A nanobody against the bacterial UPF0235 protein A2521_10465

The binder, a nanobody, covers a largely helical surface of the bacterial UPF0235 protein A2521_10465, where a nonpolar patch lies among charged side chains. Structures and outcomes alike are computed, and no experiment supports them.

Target sequence: MKTANAGDLPASCLVEQQDGTLSLTVHVQPRASRTRLCGLHGNAVKLGITAPPLDGRANDMVIEFLARLFRLPKSALTIKTGHQSRAKILTIRTLSLQEAAGILELALRK

Starting binder sequence: QVQLQESGGGLVQAGGSLRLSCAASGSISSDDLMGWYRQAPGKQREFVAISLNGNTFDAGSVKGRFTISRDNAKNTVYLQMNSLEPEDTAVYYCNVKPPSGSYWGQGTQVTVSA

Predicted structure:
């Protein structure tokens, strides 16, 4: 029996918005040795990046990494808030809540 | 480039079972995101089941009834569908997404009669 269920979802970091797009809350951990998904941090997914969090390069790295993670073009992701902050909220287009949650859950497993 | 061919669809009575197969023309890596999707008439395509690195995640609508799997020796992805319901009637598509790229099959029709 395969029991992929709601308990396996990082439910609070992904929210479906009224327009059908998704909101993903990200906490950026800067100056990591490599860019990677690090787990959960409160209501956010923790993402290590190699650059400082407060410049445009960091934002590009976040978008590029998450686009590859969700197998989406970079244009499907935009930073909604937090351009100058470790705490960022991204808008994700063209992906359903269940699918995004599933991909994130599988990526957080080793 | 990977080409995908689905098979195994057909007409089945409610409560029945089918196994869909998706043959790939090239090697499939464990870090490729593999999935089955479906589209019923008049509806948007929806995710059914996905697999990554040997782990799986199923949509709530098919929870406990459908199982995605793969056979590395045959380069084939499967969807075992049990306890079929008329609401499962749709064209089913296989999808393989490496970190860069996305490949889709042409689809196979599954029709579940009452």
């Amino acid at each position: 029996m395969k029991t992929a269920n709601a308990g396996d979802l990082p439910a609070s970091c992904l929210v479906e918005q009224q327009d059908g797009t998704l909101s993903l809350t990200v906490h950026v951990q800067p100056r990591a040795s490599r860019t990677r998904l690090c787990g959960l941090h409160g209501n956010a997914v923790k993402l290590g990046i190699t650059a400082p969090p407060l410049d445009g390069r960091a934002n590009d790295m976040v978008i590029e990494f998450l686009a590859r993670l969700f197998r989406l073009p970079k244009s499907a992701l935009t930073i909604k808030t937090g351009h100058q902050s470790r705490a960022k909220i991204l808008t994700i287009r063209t992906l359903s809540l269940q699918e995004a949650a599933g991909i994130l859950e599988l990526a957080l497993r080793k | 480039q990977v080409q995908l061919q689905e098979s195994g669809g057909g007409l089945v009575q409610a409560g029945g079972s089918l196994r869909l197969s998706c043959a790939a023309s090239g090697s499939i890596s464990s870090d490729d995101l593999m999935g089955w999707y479906r589209q019923a008439p008049g509806k948007q395509r929806e995710f059914v089941a996905i697999s990554l690195n040997g782990n799986t995640f199923d949509a709530g609508s098919v929870k406990g009834r459908f199982t995605i799997s793969r056979d590395n020796a045959k380069n084939t992805v499967y969807l075992q569908m049990n306890s079929l319901e008329p609401e499962d009637t749709a064209v089913y598509y296989c999808n393989v997404k490496p970190p860069s790229g996305s490949y889709w099959g042409q689809g196979t029709q599954v029709t579940v009669s009452a």

Numbering is sequential along each chain and follows no antibody scheme. Initially, the binder's CDR2 residues Ile50, Leu52 and Phe57 cover the target patch of Gly102, Ile103 and Leu106, while Asn55 hydrogen-bonds to target Arg109. Asp31 and Leu33 of CDR1 and Lys97 of CDR3 meet Arg71 in a target loop, and the framework rests against target Gln98 and Glu99. Each variant is built on and compared with the best design so far, the incumbent.

1. Carrying L33I and A59T, the binder is predicted to bind much like the incumbent, which stays. Ile33 keeps leucine's packing against target Arg71 and Ile103, as suits a similarly nonpolar isomer. Thr59 adds a hydrogen bond to target Gln98, and the backbone of binder Pro98 adds one to Arg71, without evident benefit.

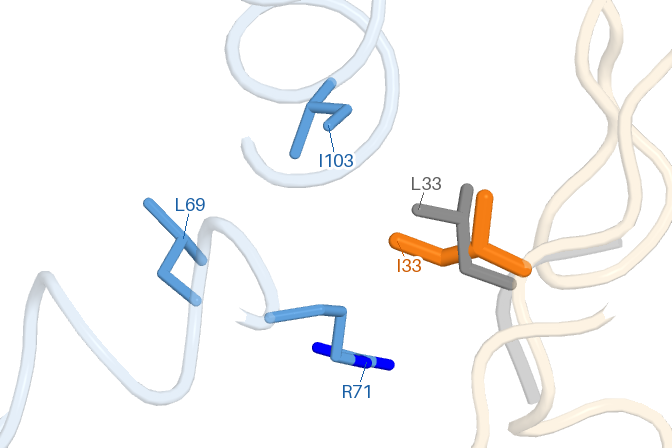
L33I beside target Leu69, Arg71 and Ile103, with the old side chain gray, the new one orange and target residues blue. Only one of the repeated predictions is pictured each time, with dashes for its possible hydrogen bonds; the description keeps to bonds found in a majority of the models.

2. Against the incumbent, F57E with P99I loses heavily on predicted binding, and no reliable pose emerges. Phe57 had covered target Gly102 and Leu106, whereas Pro99 in CDR3 only grazed target Arg68 and Arg71. A carboxylate plausibly suits the nonpolar patch poorly, though the swaps are not separated.

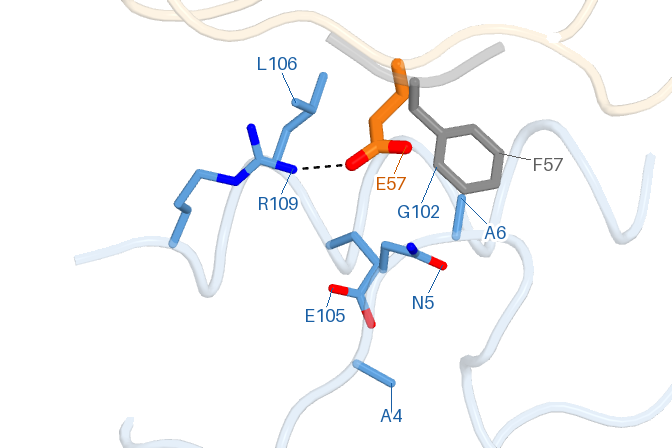
F57E near target Gly102, Glu105 and Leu106.

3. The swaps S51Y and F57I make the binder much weaker in the prediction. Ser51 had brushed target Leu106, but Tyr51 finds no lasting contact. Ile57 retains target Gly102 and Leu106 and adds Ala4 and Glu105, so the contacts alone do not explain the loss.

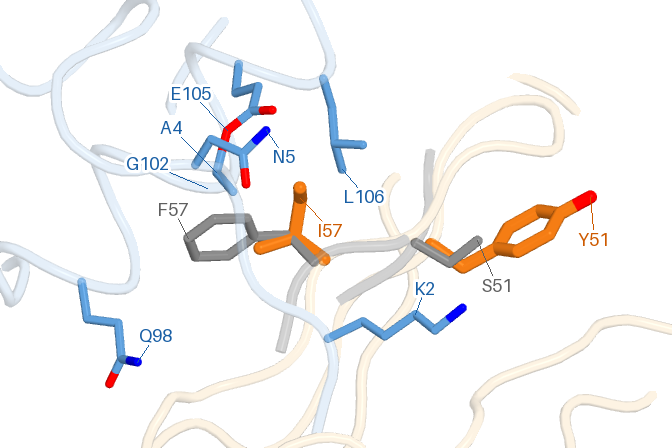
F57I and S51Y with target Ala4, Gly102, Glu105 and Leu106.

4. Grafting T56E, F57V and K97D onto the incumbent loosens its modelled grip, and the binder docks elsewhere. Val57 leaves the patch for target Val15 and Ser23, and Asp97 trades target Arg71 for Gly42 and Asn43. Residue 56, formerly at the fringe of target Leu106 and Arg109, now grazes Lys80. Removing the ring and reversing a charge may together unseat the original pose.

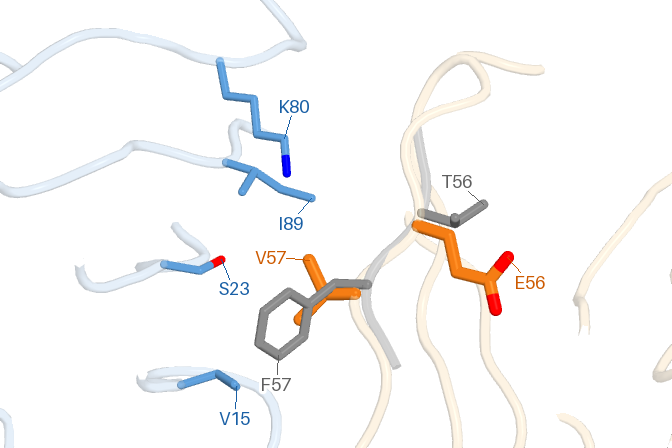
F57V and T56E near target Val15, Ser23 and Lys80, with the old binder laid onto the new pose.

5. With L52A and N55T, the binder is expected to bind less well than the incumbent. Ala52 scarcely reaches target Leu106, against which leucine packed. Thr55 lies against target Leu106 and Arg109 but lacks asparagine's hydrogen bond to the latter. The Pro98 backbone bond to target Arg71 reappears, apparently without compensating.

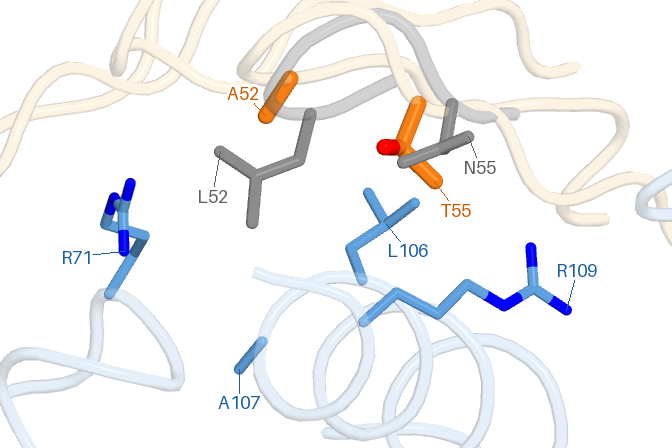
N55T and L52A beside target Leu106 and Arg109.

6. Set against the incumbent, L33I with P99L wins on predicted binding and takes its place. Ile33 still packs against target Arg71 and Ile103, Leu99 grazes target Arg68 and Arg71 as proline did, and Pro98 gains its backbone bond to Arg71. Variant 1 has both Ile33 and that bond yet only ties, which hints at a role for Leu99, although its slight contacts supply no explanation.

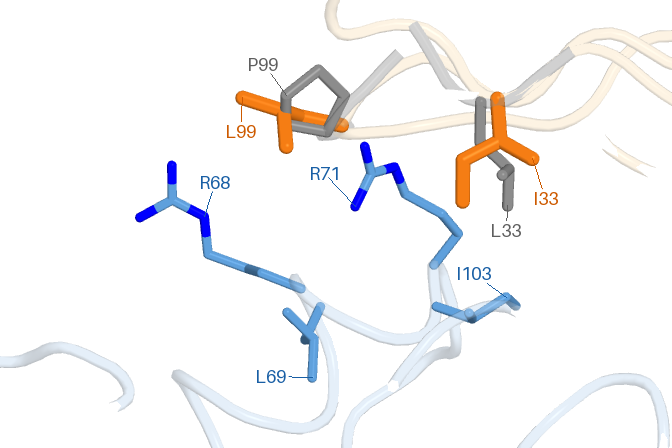
L33I and P99L with target Arg68, Arg71 and Ile103.

7. The pair L52P and D58V makes predicted binding far poorer, leaving no credible pose. Leu52 had packed against target Leu106, while Asp58 only skirted target Gln98. Proline restricts the backbone and has no amide hydrogen, so it may distort CDR2.

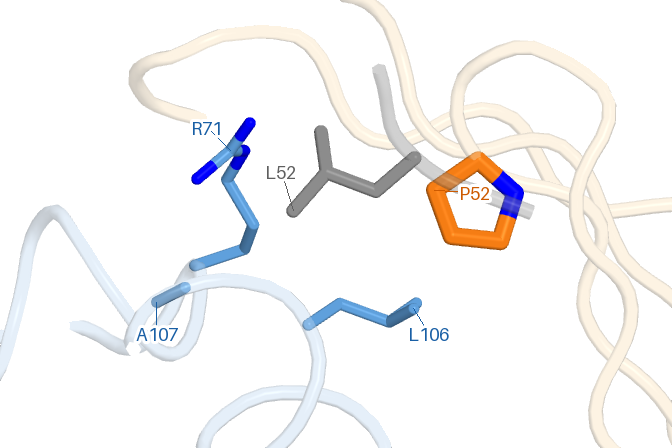
L52P near target Arg71, Leu106 and Ala107.

8. Adding I50Y, K97E and P98Y greatly weakens the computed grip, and the binder cannot be placed with confidence. Ile50 had fitted against target Gly102, Ile103 and Leu106, where tyrosine may be too bulky. In the incumbent, Lys97 and Pro98 both make backbone hydrogen bonds to target Arg71, and Lys97 forms a salt bridge with target Glu99, which a glutamate would be expected to repel.

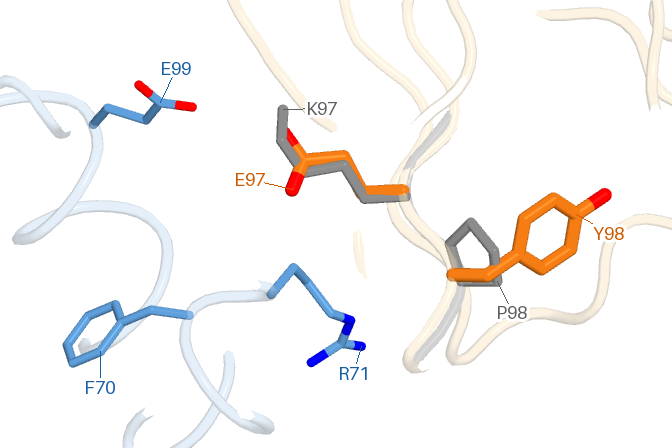
K97E and P98Y near target Arg71 and Glu99, with the variant laid onto the earlier design's pose.

9. Bearing D31P and F57W, the binder is predicted to bind worse than the incumbent. Pro31 preserves the backbone bond to target Arg71. Trp57 keeps target Gly102, Glu105 and Leu106 and exchanges phenylalanine's contact with Asp8 for Ala4, Asn5 and Ala6. The larger ring reaches farther, but nothing in these contacts clearly accounts for the decline.

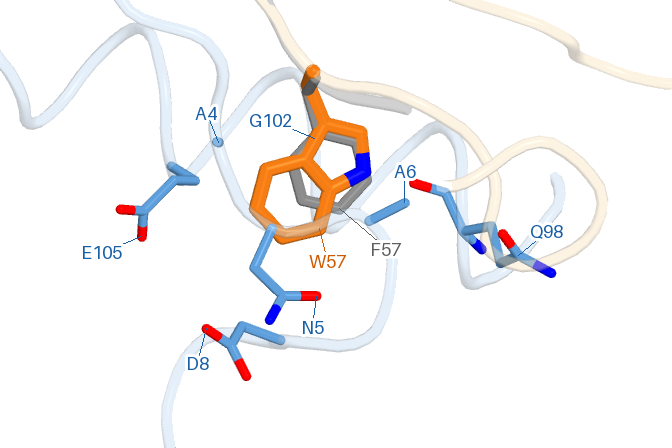
F57W among target Ala4, Asn5, Ala6, Gly102 and Glu105.

10. Relative to the incumbent, D31L, I50R and F57I lose badly on computed binding, with no dependable pose. Asp31 had bonded to target Arg71 through its backbone, and Ile50 and Phe57 had shared target Gly102 and Leu106. Burying arginine's charge there is probably costly, particularly with the neighbouring ring gone.

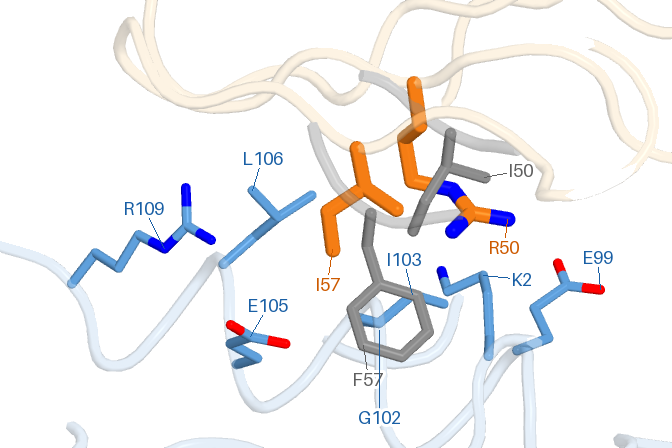
F57I and I50R with target Gly102, Ile103 and Leu106.

11. Together, L52Q, T56R and F57Y make no real difference to predicted binding, and the incumbent stands. Gln52 gives up firm packing on target Leu106, while the backbone of residue 56 gains a hydrogen bond to target Arg109. Tyr57 covers target Gly102, Glu105 and Leu106 as phenylalanine did, and binder Asp31 gains a salt bridge with target Arg71. Gains and losses may cancel.

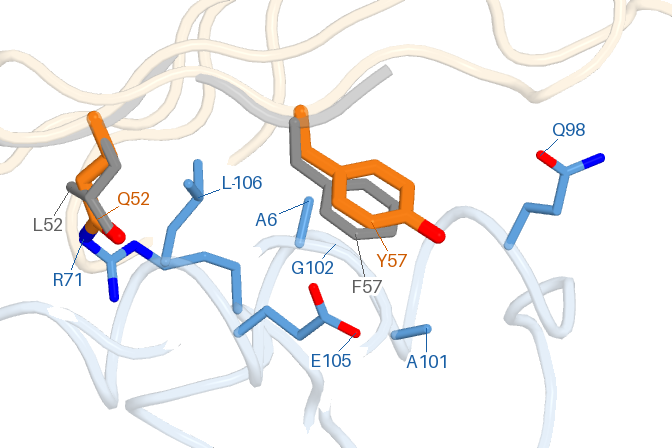
F57Y and L52Q near target Arg71, Gly102, Glu105 and Leu106.

12. Introducing L52P and L99F sharply loosens the modelled grip, and no pose is trustworthy. Leu52 had rested on target Leu106, and Leu99 had lightly touched target Arg68 and Arg71. The echo of variant 7 strengthens the suspicion of proline at 52, without clearing Phe99.

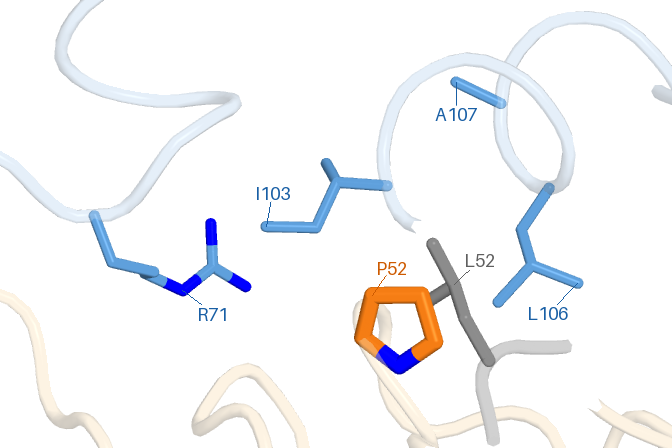
L52P beside target Ile103, Leu106 and Ala107.

13. Carrying I50T, S51I and N55D, the binder is expected to bind far worse, with no convincing pose. Ser51 had been marginal at target Leu106, and Asn55 had packed against target Arg109. Threonine offers the nonpolar patch less hydrocarbon than Ile50 did, which may outweigh any attraction between Asp55 and Arg109.

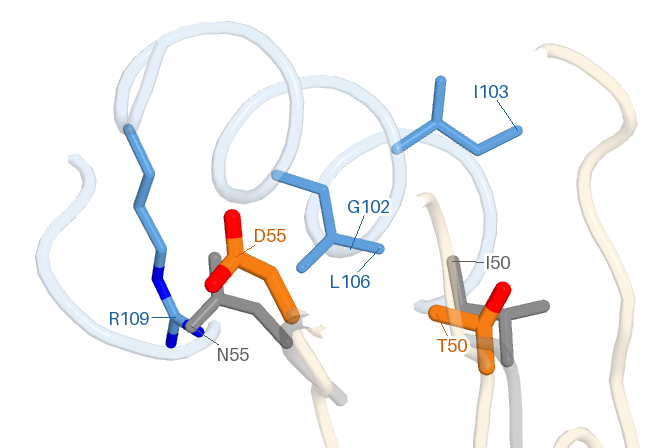
I50T and N55D with target Gly102, Ile103, Leu106 and Arg109.

14. Against the incumbent, L52R, F57Y and P98I win on predicted binding, and this variant succeeds it. The pose shifts: Arg52 leaves target Leu106 to hydrogen-bond with the backbone of Leu69, despite the like charge of Arg71 nearby, while Tyr57 keeps the ring on the patch. Binder Asp31 and Asp32 both form salt bridges with Arg71, perhaps offsetting that repulsion, and Leu99 packs against target Arg68. Residues 97 and 98 lose their backbone bonds to Arg71, as does binder Gly60 to target Gln98. No single swap can be credited.

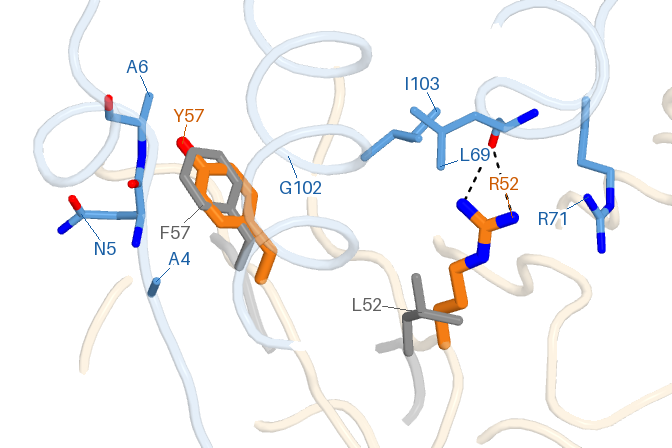
F57Y and L52R with target Leu69, Arg71, Gly102 and Ile103.

15. The swaps K97V, I98Y and L99N make the binder much weaker by prediction. Val97 still lies against target Arg71 but cannot pair with target Glu99. Tyr98 and Asn99 make no persistent contact, whereas Leu99 had packed against target Arg68 and Arg71. As the pose moves, Asp31 and Asp32 lose their salt bridges, and new hydrogen bonds from binder Tyr37, Arg52 and Asn95 seem a poor replacement.

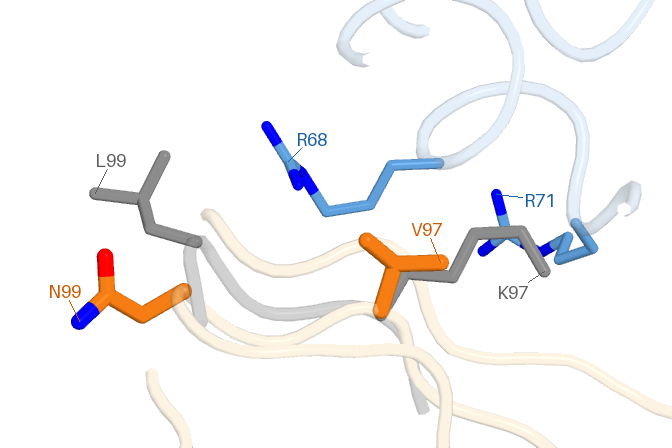
K97V and L99N near target Arg68 and Arg71, with the old binder laid onto the new pose.

16. Grafting N53D, N55L and D58Y onto the incumbent improves its predicted grip, and all three are retained. Asn55 by now only brushes the target, whereas Leu55 packs against target Leu106, Arg109 and Lys110, whose long side chains offer hydrocarbon beneath their charges. Residues 53 and 58 lack stable target contacts before and after, so Leu55 is the likeliest contributor, though it is not tested alone.

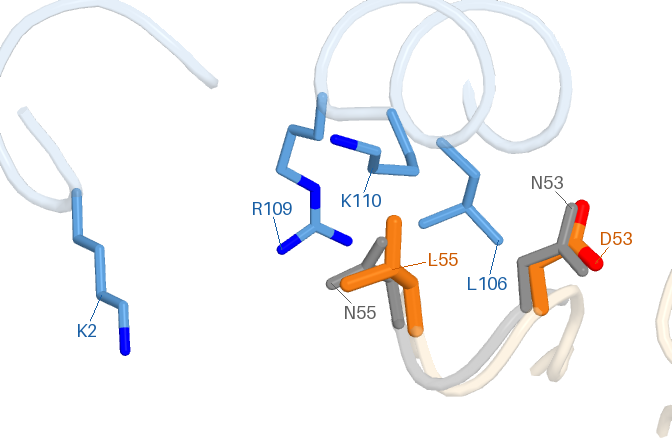
N55L and N53D with target Leu106, Arg109 and Lys110.

17. With I50Y, Y57D and K97T, the binder is predicted to bind far worse than the incumbent and has no reliable pose. Tyr50 may crowd the patch that isoleucine fitted, Asp57 replaces the ring on target Gly102, Glu105 and Leu106 with a charge like that of Glu105, and Thr97 cannot keep the salt bridge to target Glu99.

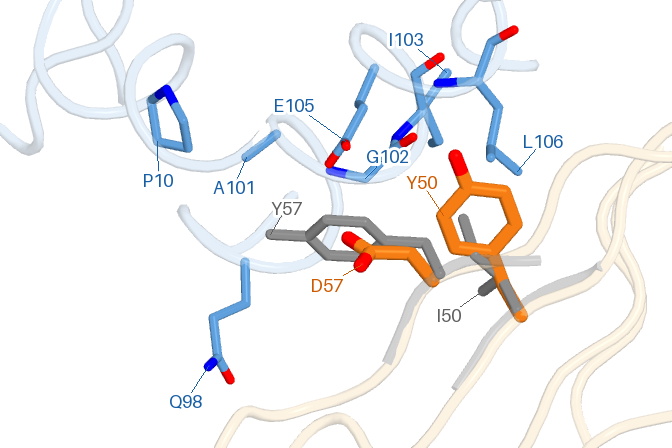
Y57D and I50Y near target Gly102, Ile103, Glu105 and Leu106, with the variant laid onto the earlier design's pose.

The best design is variant 16, which carries L33I, L52R, N53D, N55L, F57Y, D58Y, P98I and P99L. It is predicted to bind far better than the starting binder, through a confidently modelled interface.

Final binder sequence: QVQLQESGGGLVQAGGSLRLSCAASGSISSDDIMGWYRQAPGKQREFVAISRDGLTYYAGSVKGRFTISRDNAKNTVYLQMNSLEPEDTAVYYCNVKILSGSYWGQGTQVTVSA

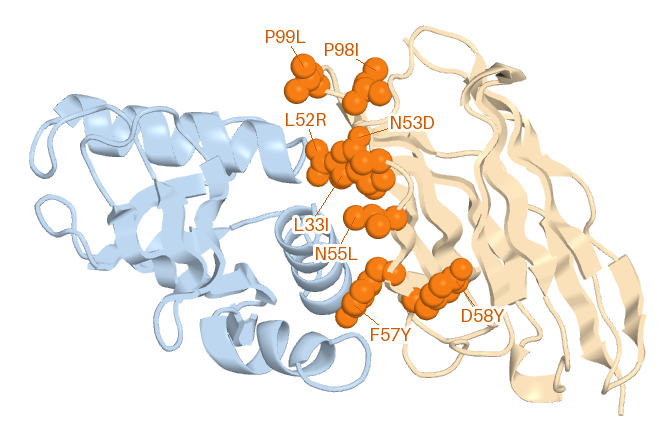
The whole final complex, with the target pale blue, the binder pale orange and side chains that differ from the start as orange spheres.

The predictions favor nonpolar cover for target Gly102, Ile103 and Leu106, supplied by isoleucine at binder position 50 and phenylalanine or tyrosine at 57, with leucine at 55 extending toward target Arg109 and Lys110. Around target Arg71 they favor aspartates at 31 and 32 for its charge, and Ile33, Lys97 and Leu99 for packing. Binder Lys97 and framework Tyr37 engage target Glu99, framework Phe47 packs alongside, and Arg52 reaches the backbone of target Leu69.

Because the swaps come in groups, the cautions are inferences. The predictions disfavor replacing Ile50 or Lys97, placing proline at 52, and putting acidic or aliphatic residues, or possibly tryptophan, at 57. Extra hydrogen bonds or a wider reach do not by themselves improve predicted binding.